# A nanobody against a bacterial nucleotidyl transferase domain

The surface this nanobody covers is a stretch of beta strands flanked by helices and loops, mixing exposed hydrophobic side chains with several acidic ones. It belongs to a bacterial polymerase nucleotidyl transferase domain-containing protein. Every structure and outcome here is computed, reflecting predicted interface quality with no experiment behind it.

Target sequence: MVEGVLTMQEKELKIIERFKNLVSQKVKIYELRIFGSRVRGNATEESDLDVFLVVYRLDHSTEKYISDCAWEAGFPEDIIIIPVTISLDTLRNSPIRESVFIKNVYREGIAV

Starting nanobody: EVQLVESGGGLVQAGGSLRLSCVASGINVYMRIMAWYRQPPGNERDWVATIWGRRTYYADSVKGRFTVSRDNAKNTLYLQMNSLEPEDTATYYCWDLESKIWGQGTLVTVSS

Predicted structure:
């Protein structure tokens, strides 16, 4: 990779890797993917970045911590990270309708 | 404790509009995969729409007529229903995937 030739997607991946590292300090992550308009390369507002986050356990305190990490990682880059979060149990036991939409994230999203 | 409270149902003539609200507590709606379902009289509960992050998905029968949205400051999920038809008569429920909690429902009756 040549320095200074980072795509928008590469910059966003680095921001999300920072987010992942912050979350990992207190929360065990099963999987993280980015998705939405930034993945497709047609973002009209560079401030929003949709993230799909699967964690082993999710409660109110971990939800707040994840939200704080999203703010911490995104704020310096003027990007809002929207961390859509579910537990691993929910990933494995989702109803059929929602399972289809989750599969779309795996099809469209980029693993981090 | 997660609670979801629907409101905004009522009697409306065909061709009319209603906006349903789902006020949430115990979760942050912007971080959740949430959905609207409806149960027509004497029938099973049918999927209507899902929202997560900035992505929305709709059942074919409501596409172009219904819009799901949220107000993060009010922690509230909305379903805007336009061009209502008698077949839209149902009790409408909001639902949170992670907690698997349903609201108590709000009745929508569409008359000819």

Residues are numbered sequentially along each chain, with no antibody numbering scheme. In the starting model, the binder's CDR1 loop lies between the target helix carrying E63 and S67 and the strand from I82 to T85. CDR2 reaches from the target's F101 to its D48, while CDR3 sits near target S87, T90 and P95. Each variant is made from the best design so far and compared with it.

## CDR3 and CDR1 on the target's loop and helices

The first variant swaps L to F at position 97 in CDR3, and it scores far below the starting design. The leucine rests against the target's T90, P95 and E98, whereas the phenylalanine meets I96 instead. The binder's W95 also loses its hold on target P95 and E98, and its W47 leaves target F101. The ring may be too bulky to seat here without disturbing its neighbors.

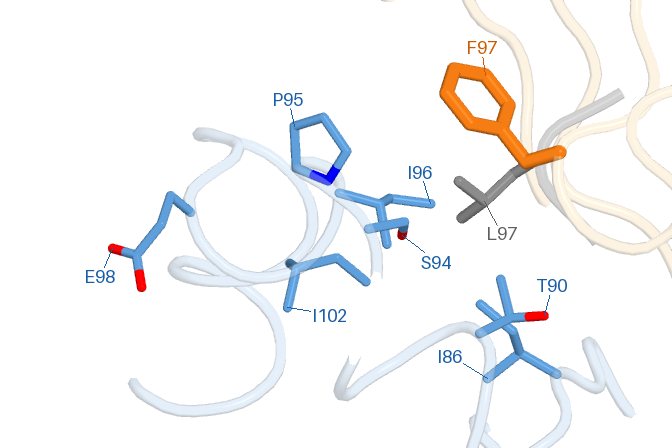
L to F at binder position 97 near target T90, P95, I96 and E98, with the old side chain gray, the new one orange and target residues blue. Each close-up shows one of several predicted models, with close polar atoms joined by dashes; the text follows the consensus of the predictions, so the two can differ.

Swapping N to D at position 28 in CDR1 is strongly disfavored by the calculation. The asparagine only grazes the target's E63, and with aspartate the complex cannot be modelled reliably. Repulsion between neighboring carboxylates is a plausible cause, though there are no trustworthy new contacts to check.

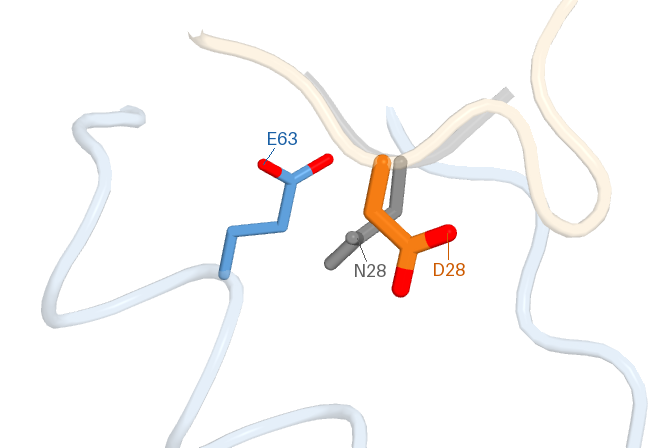
N to D at position 28 beside target E63, with the variant laid onto the earlier design's pose.

## CDR2 between an aromatic patch and an acidic one

With Y to G at position 57, the variant scores above the starting design. The tyrosine leans on the target's F101, while glycine makes no lasting contact. Nearby, the binder's W52 trades target F52 for F35. Removing the ring may let CDR2 settle differently, but the contacts alone do not explain the gain. G57 is carried forward.

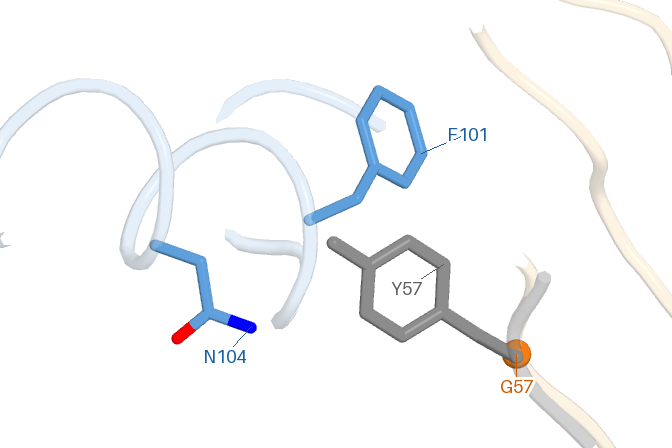
Y to G at position 57, with target F101 and N104.

The next variant pairs I to W at position 27 with R to P at position 54, and it scores below the best design so far. Either residue at 27 merely brushes the target's E63. The binder's R54 lies against target D48, D50 and I82 and makes a backbone hydrogen bond to D50; proline keeps only the packing against D50. Proline lacks both a positive charge and a backbone NH, which makes it the likelier culprit, although the swaps are not tested separately.

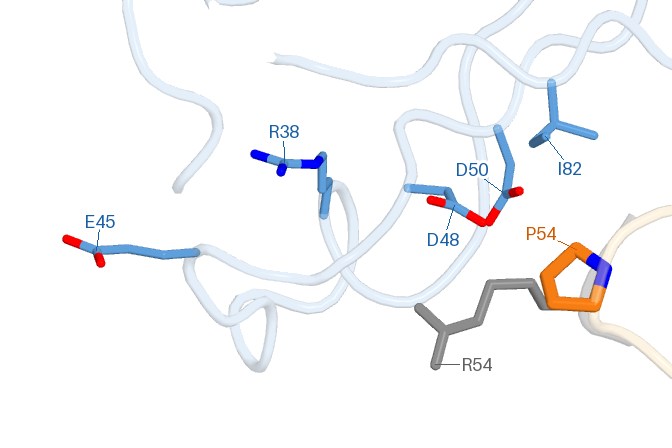
R to P at position 54, with target D48, D50 and I82.

## CDR1 along the target helix

Together, N to Q at position 28 and R to H at position 32 are favored by the calculation. Where N28 only skims the target's E63 and S67, Q28 makes a backbone hydrogen bond to E63 and also hydrogen-bonds to S67. H32 replaces the arginine's salt bridge to E63 with a hydrogen bond and close packing. Over in CDR2, R54 gains salt bridges to target E46 and D50.

Glutamine's longer reach and histidine's compact polar ring may both suit this helix, but neither can take the credit alone. Both join G57 in the best design so far.

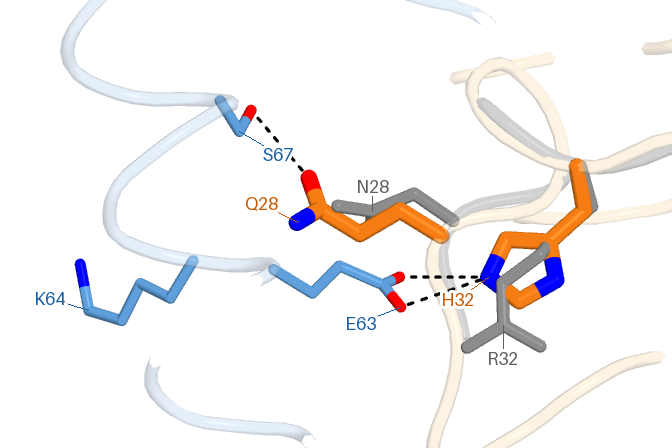
N to Q at position 28 and R to H at position 32, with target E63, K64 and S67.

Combining H to R at position 32 with I to F at position 33 scores far below that design. Beforehand, H32 engages the target's E63 and I33 sits against its V84; afterward, no dependable binding arrangement emerges. Since earlier designs accommodate R32, suspicion falls on crowding by the phenylalanine, though this variant does not isolate it.

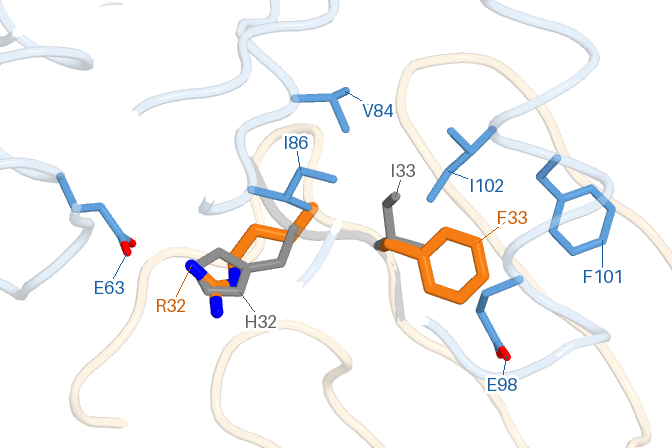
H to R at position 32 and I to F at position 33, overlaid on the earlier design's pose near target E63, V84 and F101.

## CDR3 around the target's S87 and T90

The calculation disfavors E to D at position 98 of the binder. The glutamate hydrogen-bonds to target S87 and T90, including the backbone of S87, and lies against L58, I86 and S87. Aspartate preserves the hydrogen bonds but packs only against I86, and the binder's R54 loses its salt bridge to target E46. The charge is unchanged, so glutamate's extra length seems to be what matters.

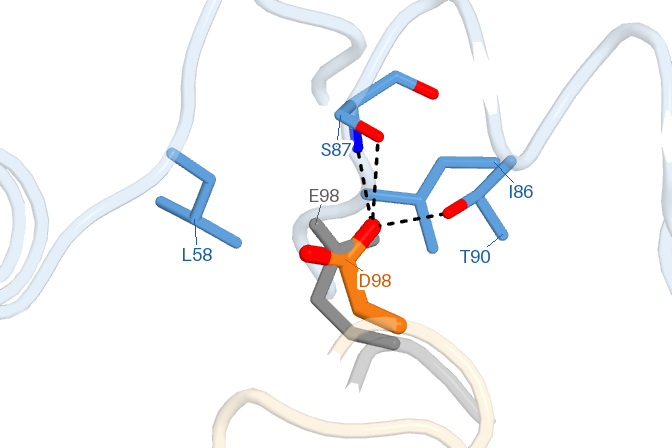
E to D at binder position 98, with target L58, I86, S87 and T90.

A variant with K to Q at position 100 scores about level with the best design so far. Lysine has only a glancing contact with target T90, and glutamine an equally faint one with N93. The position appears peripheral, and even the loss of the salt bridge from binder R54 to target D50 carries no clear cost. K100 stays.

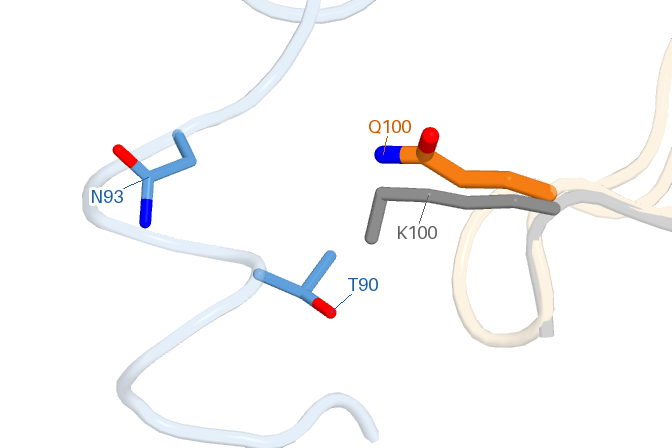
K to Q at position 100, with target T90 and N93.

## The hydrophobic surface from I82 to F101

Changing Y to L at position 30 leaves the outcome essentially unchanged. The tyrosine hydrogen-bonds to target S67 and covers I82 and P83. Leucine retains only I82, while the binder's Q28 gains packing against target E63. The tyrosine hydroxyl thus looks dispensable, but with no improvement the swap is not kept.

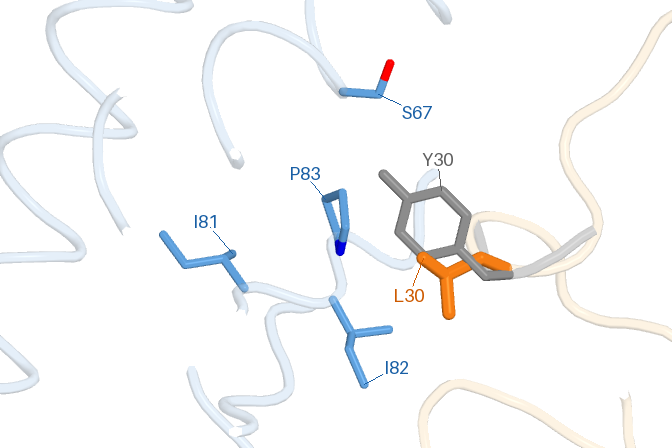
Y to L at position 30, with target S67, I82 and P83.

The swap of G to E at position 57 is neither favored nor disfavored. Glycine hardly reaches the target's F101, and glutamate restores packing there. As with the original tyrosine, touching F101 from this position seems to bring no net benefit. G57 remains.

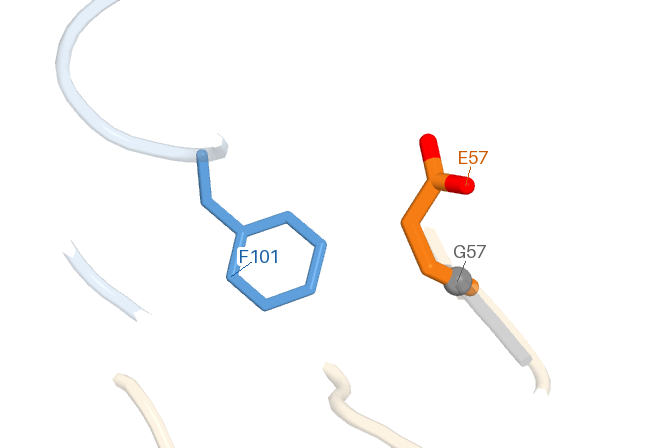
G to E at position 57, beside target F101.

A variant carrying W to F at position 52 and L to S at position 97 scores far below the best design so far. F52 keeps the tryptophan's contacts with target F35 and F101 and adds the target's F52, V84 and V105. S97, however, gives up leucine's packing against target T90, P95 and E98, and only grazes T90. Hydrogen bonds from binder Y37 to target E98 and from binder Q28 to target S67 also vanish. Losing the leucine may be the larger problem, but the paired swaps leave that open.

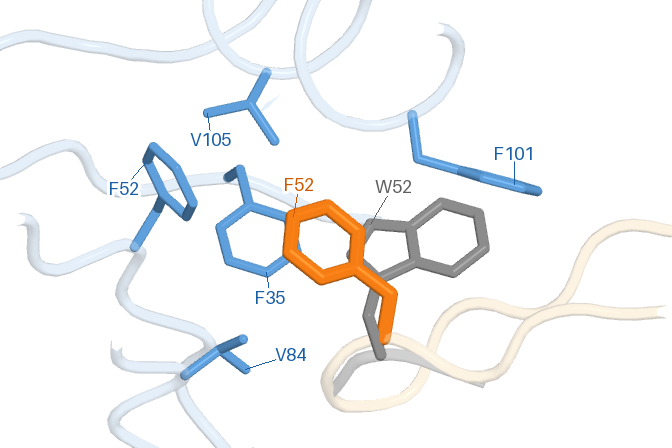
W to F at binder position 52, with target F35, F52, V84, F101 and V105.

On its own, M to S at position 31 is heavily disfavored. The methionine nestles among the target's E63, I66, S67 and P83, between helix and strand. Serine keeps the backbone-to-backbone hydrogen bond with target T85 and hydrogen-bonds to E63, but the packing is gone, and the binder's Y30 comes away from target I82 and P83. A small polar group apparently cannot replace a long nonpolar chain filling this space.

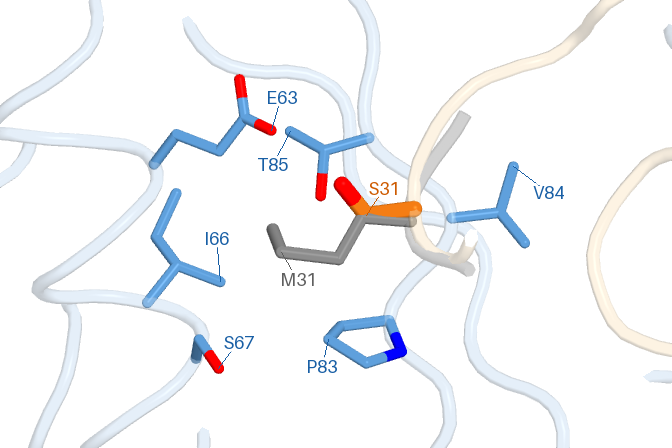
M to S at position 31, with target E63, I66, S67, P83 and T85.

## CDR2 and CDR3, from the acidic patch to P95

Swapping R to Y at position 54 puts the variant far below the best design so far. The arginine forms salt bridges with target E46 and D50, hydrogen-bonds to S37 and the backbone of D48, and rests against I82. The tyrosine variant cannot be placed on the target with confidence. A rigid, neutral ring is probably a poor match for this cluster of carboxylates.

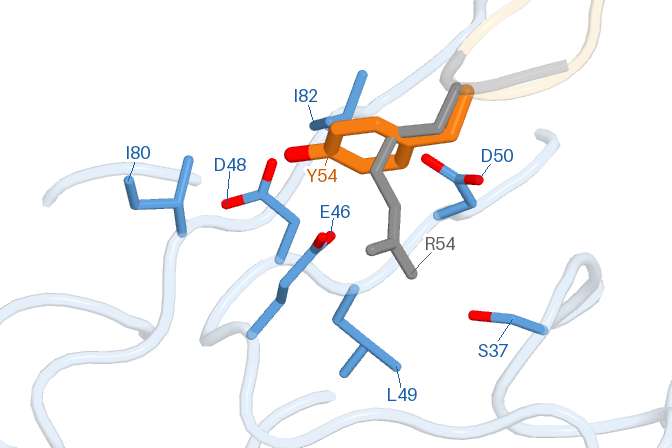
R to Y at position 54, laid onto the earlier design's pose among target S37, E46, D48, D50 and I82.

In CDR3, L to V at position 97 is disfavored by the calculation. Like phenylalanine, valine contacts target I96 in place of T90, P95 and E98. The binder's framework also loosens: Y37 loses its hydrogen bond to target E98, and W47 leaves target R97 and F101. With both larger and smaller hydrophobic residues scoring lower, leucine's particular shape appears to count.

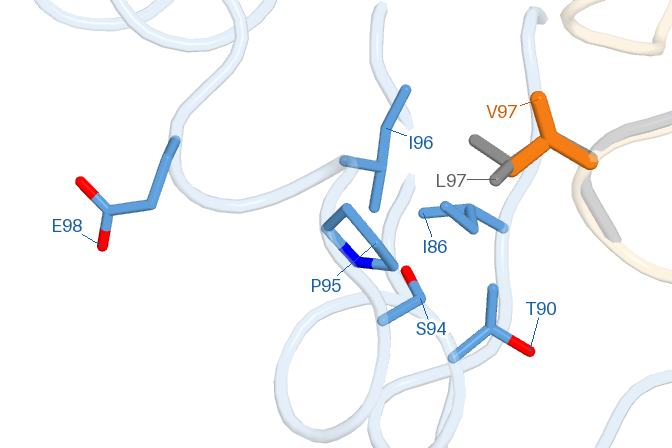
L to V at binder position 97, with target T90, P95, I96 and E98.

With G to P at position 57, the variant scores far below the best design so far. Glycine's contact with target F101 is marginal, yet proline leaves the model without a reliable complex. Because tyrosine and glutamate can both be accommodated here, proline's constraint on the backbone is the likely trouble.

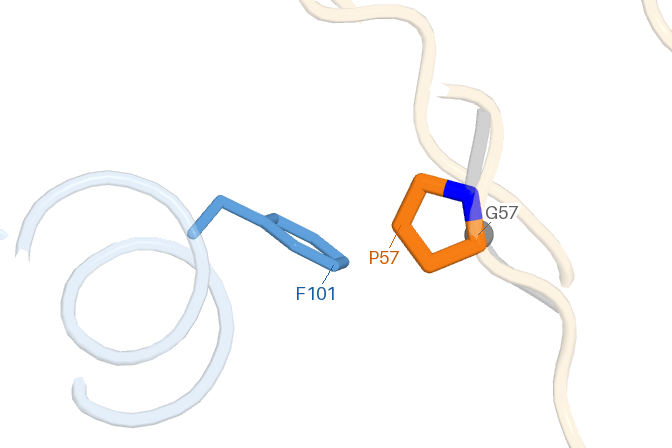
G to P at position 57 near target F101, overlaid on the earlier design's pose.

The swap of W to M at position 95 scores below the best design so far. The tryptophan lies against the target's P95 and E98, whereas methionine scarcely reaches E98, and the binder's Q28 loses its hydrogen bond to target S67. A broad, flat ring probably gives the target's proline a better resting surface than a flexible chain does.

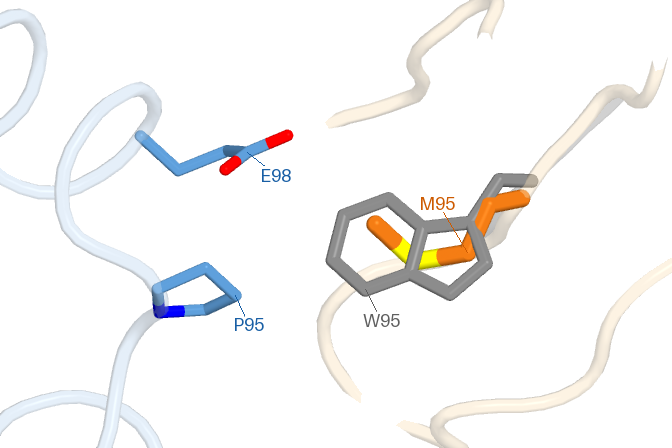
W to M at binder position 95, with target P95 and E98.

## The whole interface

The best design overall carries N to Q at position 28, R to H at position 32 and Y to G at position 57. It scores far above the start, and its interface is predicted with confidence.

Final nanobody: EVQLVESGGGLVQAGGSLRLSCVASGIQVYMHIMAWYRQPPGNERDWVATIWGRRTGYADSVKGRFTVSRDNAKNTLYLQMNSLEPEDTATYYCWDLESKIWGQGTLVTVSS

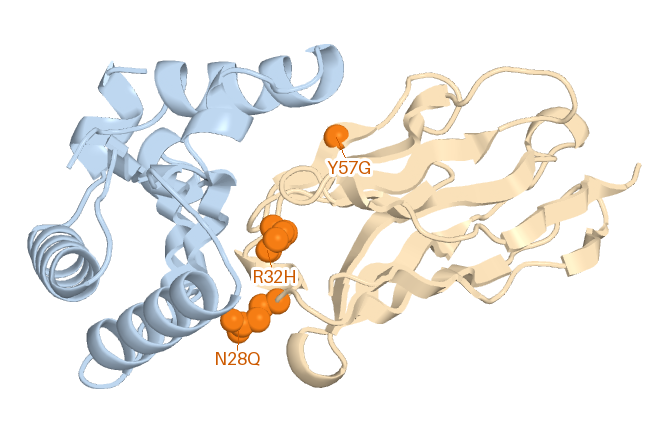
The final complex, with the target pale blue, the binder pale orange and the side chains that differ from the start as orange spheres.

The predictions favor a binder with well-fitted hydrophobic anchors: methionine at 31 between the target's helix and strand, and tryptophan at 95 with leucine at 97 against the target's P95 loop. They also favor long charged side chains, with arginine at 54 facing target E46, D48 and D50, and glutamate at 98 reaching target S87 and T90. Along the target's E63 and S67, the preferred pairing is glutamine at 28 with histidine at 32.

There is some freedom elsewhere in the binder, as 57 does about equally well with glycine or glutamate, 30 accepts leucine and 100 accepts glutamine. For predicted binding, avoid aspartate at 28 or 98, serine at 31, tyrosine at 54, proline at 57, methionine at 95 and a resized side chain at 97. Phenylalanine at 33 and proline at 54 are also suspect, though each appears only alongside another swap.